# Side-chain replacements in a minibinder against a bacterial BP74 N-terminal domain-containing protein

Target sequence: MHRPNAPAFFAMTDTDGQPRFIIRIDRVETIEHARNILAGTEKQRIHVRGTIVKRPADYNPGWRYHLHPDSIEFFELSMEVCDAAIQYVEDHLEEVGGSTLPGCYWCPWSSRLVAEVTDEIET

Starting binder, 85 residues: MDKELKEELEFLKKEGAKILKVQRFKNVVLITFEHEGKYYVERLNVENYDGKLDVVIYQKEFDSKEKAEKKAKKLAKRLEAYAKR

Backbone model:
């Protein structure tokens, strides 16, 4: 049965291909941008940023947090102190939104999108 | 989430679907149904972000009831683990 407005899911990771962190993107324009990053046709705004929600999401197993889907944007360069490794956020989650990543704002420019995993999440 | 689930089930029935199973895991509902000779495993996800309700539906189509039920069992195991956190 066809349902419009299906979300897409993407994996991001730190440089070594570990760990694997899943984000959900709902907006068609942002989904298309993410697919262009993976296809190599988008080479400038390739880094994920958004707001941390300090609870698990069903699609992001292994993590006590997720990115608010509506907050996800892609950016080229950050001059701000909001980069942190995926595991670092996990290990310091209690401090996130305070001294660590004020406002729960996270811009992990040291991380990369590596795959679309929509079929894996649905399966 | 009772409202969102009721609305989704009513929609599926209006479309001619036969509901086979409904399972809840915190904010996620797993719905298995048949529609026009195909079988579906659907996830209804309801989140509350600072008072704003986020309702998202994902579904997968299968050619047989057996394949859909096998998938639903696999998803239910993952969702049970999720719901315990």
């Amino acid at each position: 049965m066809h349902r419009p407005n299906a979300p897409a899911f993407f994996a991001m990771t730190d440089t070594d291909g570990q760990p694997r962190f899943i984000i959900r993107i709902d907006r068609v324009e942002t989904i298309e941008h993410a697919r262009n990053i993976l296809a190599g046709t988008e080479k400038q705004r390739i880094h994920v940023r958004g707001t941390i929600v300090k609870r698990p999401a069903d699609y992001n197993p292994g993590w006590r947090y997720h990115l608010h889907p509506d907050s996800i944007e892609f950016f080229e360069l950050s001059m701000e102190v909001c980069d942190a490794a995926i595991q670092y956020v996990e290990d310091h989650l209690e401090e996130v939104g305070g001294s660590t990543l004020p406002g729960c704002y996270w811009c992990p420019w040291s991380s990369r999108l590596v795959a679309e995993v929509t079929d894996e999440i649905e399966t | 989430m009772d409202k969102e689930l009721k609305e989704e089930l009513e929609f599926l029935k209006k479309e001619g679907a036969k509901i086979l199973k409904v399972q809840r895991f915190k904010n996620v509902v797993l719905i298995t149904f048949e529609h026009e000779g195909k079988y579906y495993v659907e996830r209804l996800n309801v989140e509350n972000y600072d008072g704003k309700l986020d309702v998202v539906i994902y579904q997968k189509e299968f050619d047989s009831k057996e394949k859909a039920e096998k998938k639903a069992k696999k998803l239910a195991k993952r969702l049970e683990a999720y719901a315990k956190r």

The binder's sheet and helices meet a site made largely of loops. It includes the target's N-terminal M1 and R3, a patch around P7 and R24, the loop bearing R55 and D58, and the C-terminal tail.

All structures and outcomes here are computational predictions, untested by experiment. Each round is compared with the parent, the best design up to that point.

## Round 1

R78H replaces a second-helix arginine that hydrogen-bonds to the backbone of target T123. The replacement is predicted to be beneficial and is kept. Histidine bonds to the backbone of target D58 and rests against P61, suggesting that a compact polar ring suits this loop.

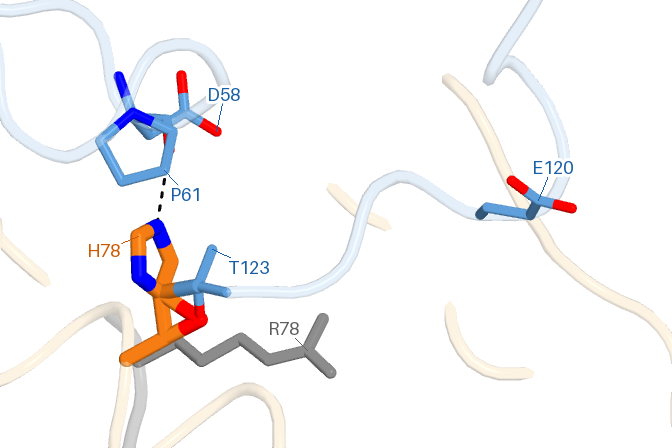
R78H near target D58, P61 and T123, with the old side chain gray, the new one orange and target residues blue. Each close-up shows one of several predicted models, with close polar atoms joined by dashes; the text goes by what most predictions agree on, which may be fewer bonds.

## Round 2

I57Q alters a fourth-strand residue lying against target R3, and L75V shortens a second-helix residue touching target E122. Together they are predicted to be beneficial, and both enter the parent. Each keeps its partner, while binder K71 loses a salt bridge to E122. Glutamine may suit the charged R3 better, but the two effects cannot be separated.

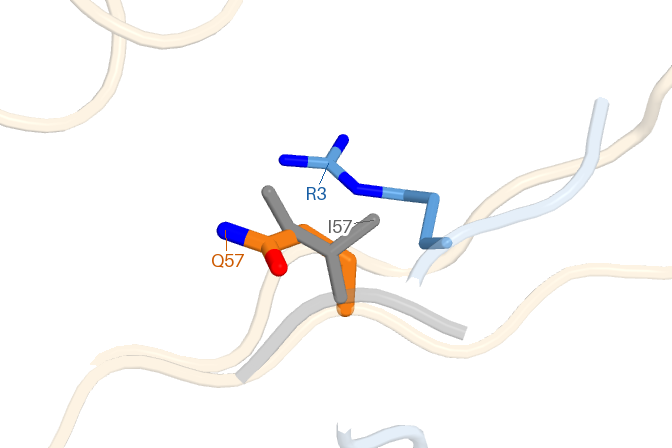
I57Q beside target R3.

## Round 3

H35Y changes a second-strand histidine that grazes target M1, and Y39W a third-strand tyrosine with no lasting target contact. The predicted effect is neutral, so the parent stands. Y35 settles against M1 without evident gain, and W39 finds no stable partner.

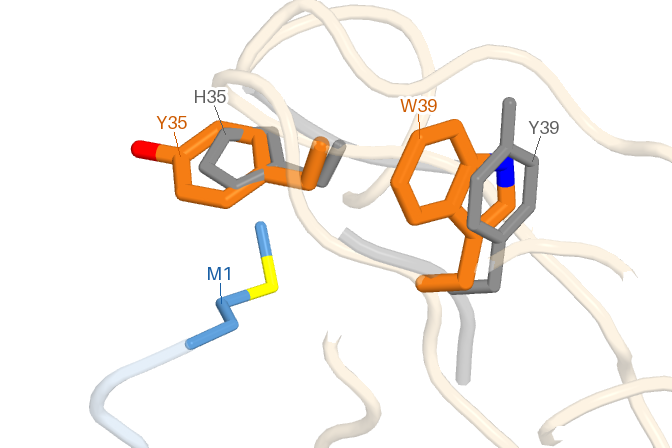
H35Y and Y39W, shown with target M1.

## Round 4

Y40F and Y82A replace two tyrosines. Y40, in the third strand, touches target M1 and hydrogen-bonds to its backbone; Y82, in the second helix, covers target P56, A57 and D58. The pair is predicted to be strongly deleterious and is dropped. F40 still touches M1 but lacks the bonding hydroxyl, and A82 falls short of the loop. Either loss could be responsible.

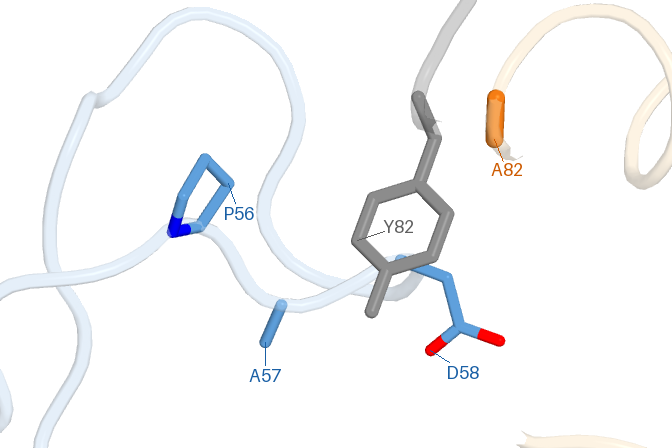
Y82A beside target P56, A57 and D58.

## Round 5

H35Y is tried alone, where histidine only brushes target M1. It is predicted to be neutral and is not retained. The larger ring lies against M1, perhaps adding little because other binder side chains already surround that methionine.

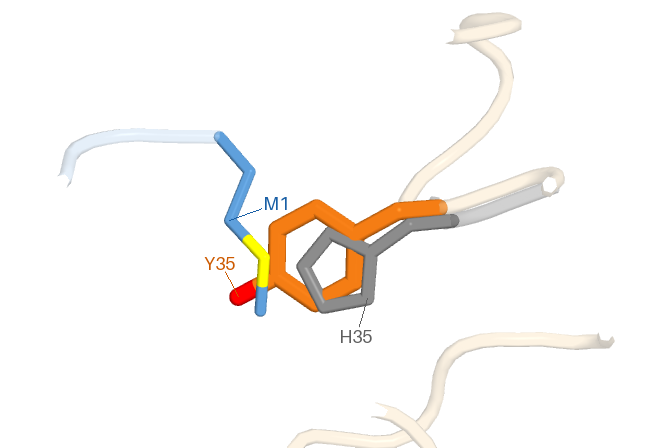
H35Y beside target M1.

## Round 6

H78I removes the histidine that engages target P61 and the D58 backbone. This is predicted to be deleterious, and histidine stays. Isoleucine lies against target E122 and T123 instead, and its inability to hydrogen-bond to the loop is a likely cost.

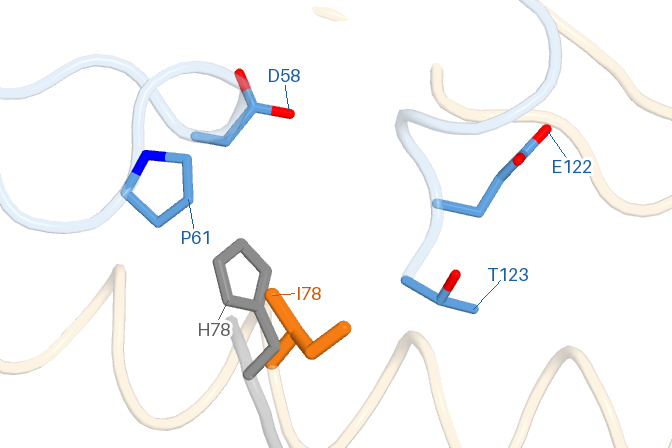
H78I among target D58, P61, E122 and T123.

## Round 7

E47R reverses a third-strand charge paired with target R55, while Q57H changes a neighbor of target R3. Predicted to be strongly deleterious, both are discarded. The variant cannot be placed reliably on the target, so its contacts are unknown. Repulsion between binder R47 and target R55 is plausible, though H57 may contribute.

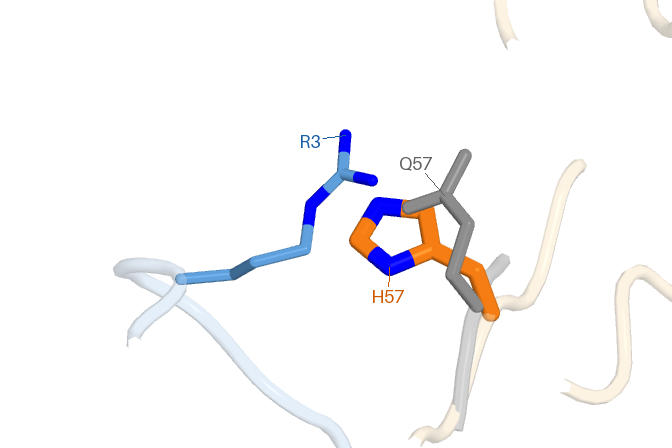
Q57H near target R3, with the variant superimposed on the parent's pose.

## Round 8

V28I enlarges a second-strand valine that sits against target D58. Small as it is, the replacement is predicted to be strongly deleterious, and valine remains. No dependable binding mode emerges; there may be no room for an extra carbon.

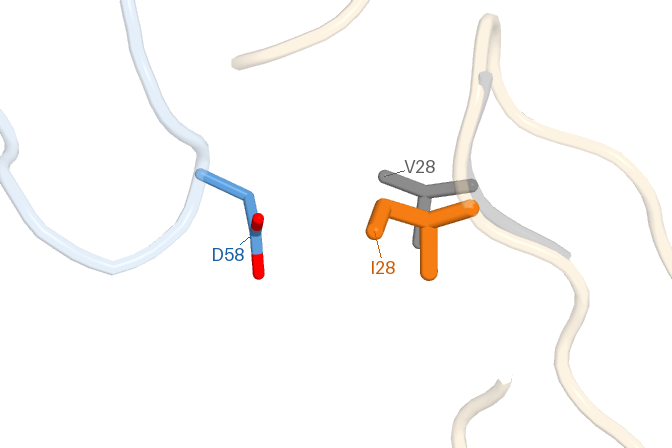
V28I beside target D58.

## Round 9

R43Q and E47K replace third-strand residues that form salt bridges with target D58 and R55, respectively; R43 also bonds to the backbone of target E122. The prediction is strongly deleterious, leaving the parent unchanged. The binder's position becomes uncertain, plausibly because its charges no longer complement the loop.

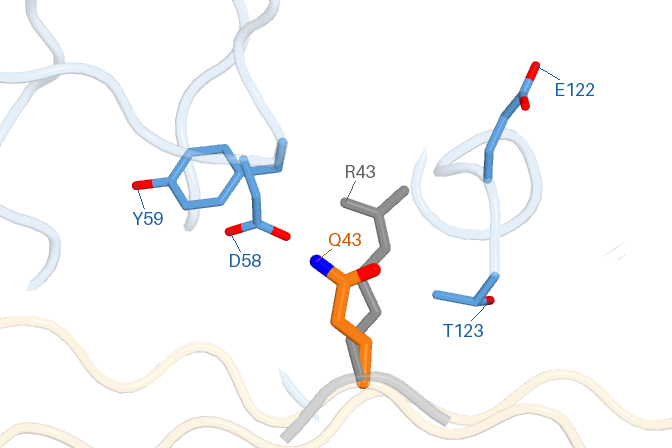
R43Q near target D58, Y59, E122 and T123, with the variant overlaid on the parent's pose.

## Round 10

V28L enlarges the valine beside target D58, and E47Q neutralizes the partner of target R55. This combination is predicted to be strongly deleterious and is set aside. With no trustworthy arrangement to inspect, crowding at binder position 28, as suspected in round 8, and loss of the charge pair both remain possible causes.

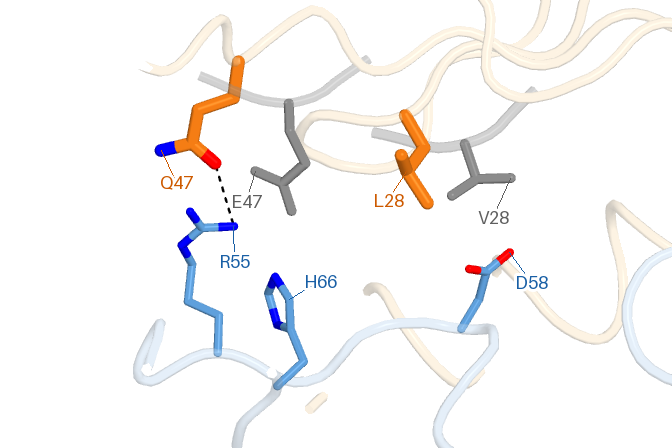
E47Q and V28L with target R55, D58 and H66.

## Round 11

In the fourth strand, V56Q replaces a valine touching target P7 and R24, and Q57I restores isoleucine beside target R3. The pair is predicted to be deleterious and is not kept. Q56 retains R24 and hydrogen-bonds to target D26 but leaves P7, while I57 still touches R3. Lost nonpolar contact, the reversion, or both may explain the result.

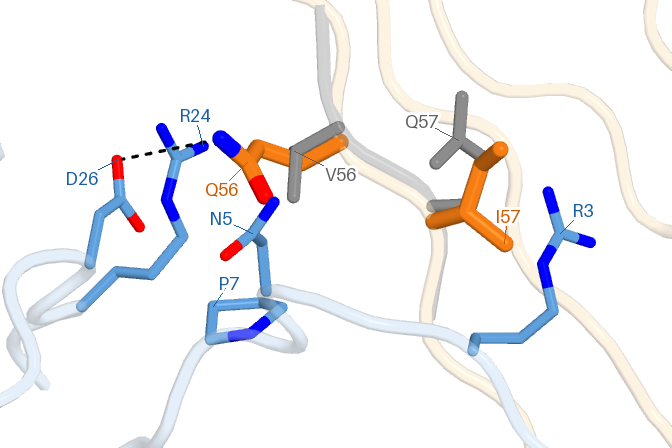
V56Q and Q57I with target R3, P7, R24 and D26.

## Round 12

H35Y, at the fringe of target M1, is combined with N45R, which replaces a third-strand asparagine hydrogen-bonded to target D58. The predicted effect is beneficial, and both are carried forward. Y35 contacts M1, while R45 forms a salt bridge with D58 and lies against target Y59, despite the like charge of target R24 nearby. Binder K71 regains its bridge to target E122. Since H35Y alone is neutral, the gain probably comes from arginine's charge and reach.

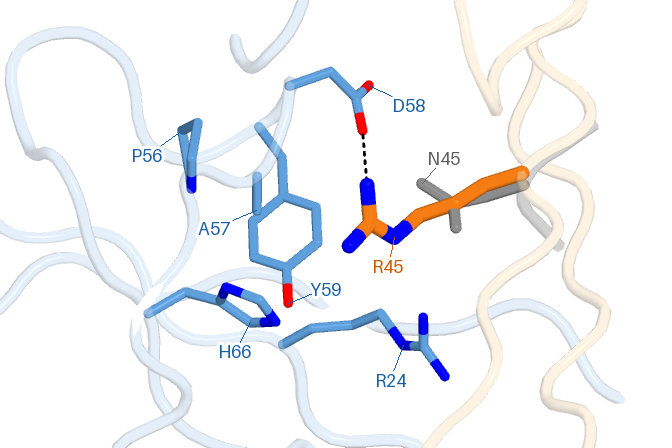
N45R among target R24, D58, Y59 and neighboring residues.

## Round 13

Q59L replaces a fourth-strand glutamine bonded to the backbone of target M1, and K71R a second-helix lysine paired with target E122. They are predicted to be strongly deleterious, and neither is adopted. R71 preserves the salt bridge, but L59 has no persistent contact and binder Y40 loses M1. Disruption around M1 seems a likely cause, even though binder Y35 gains a bond to its backbone; neither replacement is tested alone.

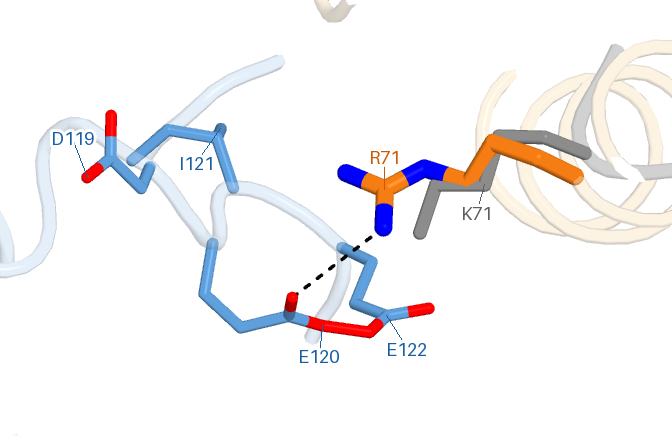
K71R beside target D119, E120, I121 and E122.

## Round 14

L79Q and Y82W alter the second helix, where L79 touches target D58 and Y82 spans target P56 to D58. A strongly deleterious effect is predicted, so the parent holds. Q79 hydrogen-bonds to D58 and W82 covers the same loop, but binder R43 shifts its salt bridge from D58 to target E122. Added polarity or bulk may upset the network around D58.

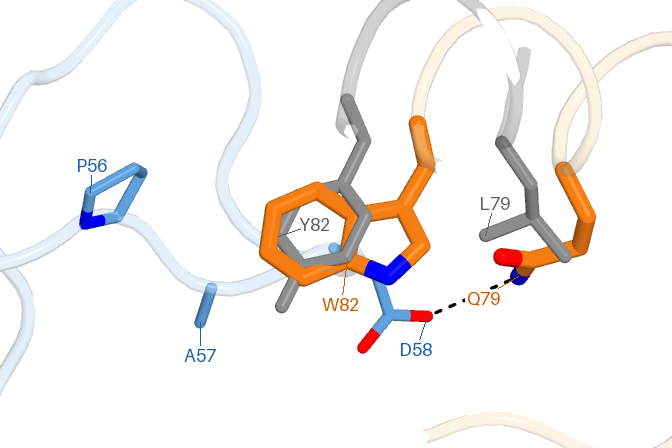
Y82W and L79Q beside target P56, A57 and D58.

## Round 15

V56T puts a hydroxyl in place of a methyl on the valine touching target P7 and R24. It is predicted to be deleterious and is dropped. Threonine keeps only R24, and binder Y58 loses both P7 and its hydrogen bond to target D58, engaging target T118 instead. The patch appears to prefer a nonpolar side chain.

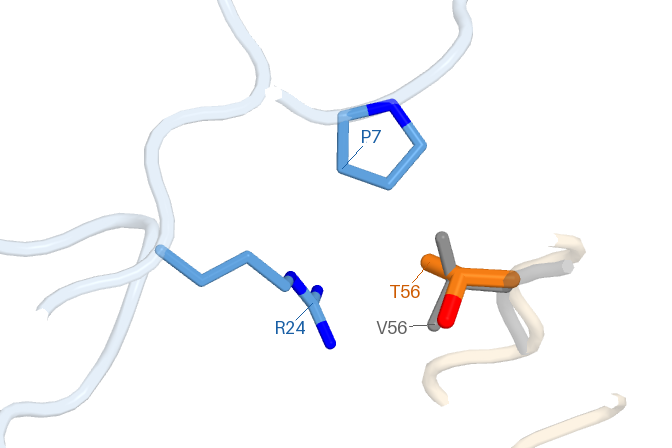
V56T beside target P7 and R24.

## Round 16

V56N places an amide at the same contact with target P7 and R24. This too is predicted to be deleterious, and valine is retained. Asparagine touches both residues, so losing P7 cannot be the whole explanation. As with threonine, binder F11 loses target M1 and binder Y58 its bond to target D58, suggesting that polarity here unsettles the wider interface.

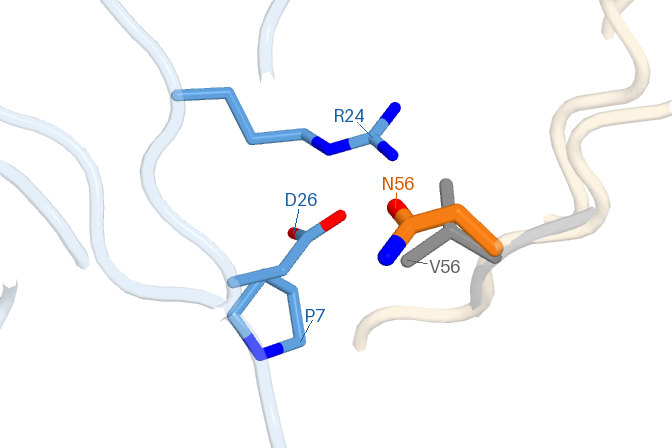
V56N with target P7, R24 and D26.

## What the target wants from a binder

The best design comes from round 12 and carries H35Y, N45R, I57Q, L75V and R78H. It is predicted to be far better than the start, with a confidently modelled interface.

Final sequence: MDKELKEELEFLKKEGAKILKVQRFKNVVLITFEYEGKYYVERLRVENYDGKLDVVQYQKEFDSKEKAEKKAKKVAKHLEAYAKR

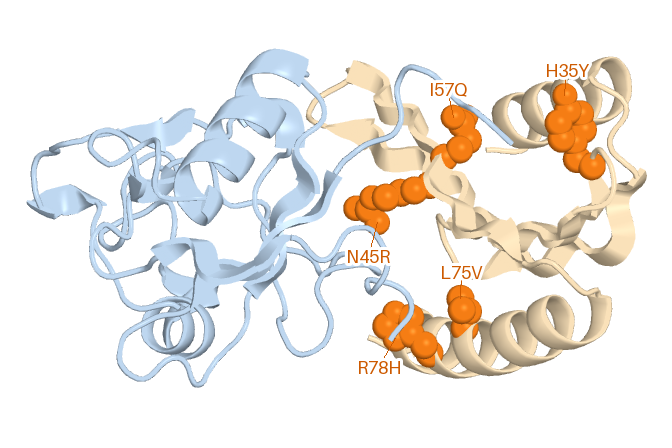
The final complex, with the target pale blue, the binder pale orange and side chains that differ from the start as orange spheres.

The predictions favor a binder built around the target's R55 to P61 loop. On the binder, this means arginines at 43 and 45 for target D58, glutamate at 47 for target R55, histidine at 78 for the loop backbone, and close packing from V28, L79 and Y82. Elsewhere they favor a nonpolar valine at binder position 56, and hydrogen bonds from binder Y40 and Q59 to the backbone of target M1.

The clearest things to avoid in the binder are extra bulk at 28, polarity at 56 and isoleucine at 78. Paired replacements also argue, less specifically, against removing the charges at 43 and 47, stripping the polar groups from 40 and 59, or reshaping 79 and 82.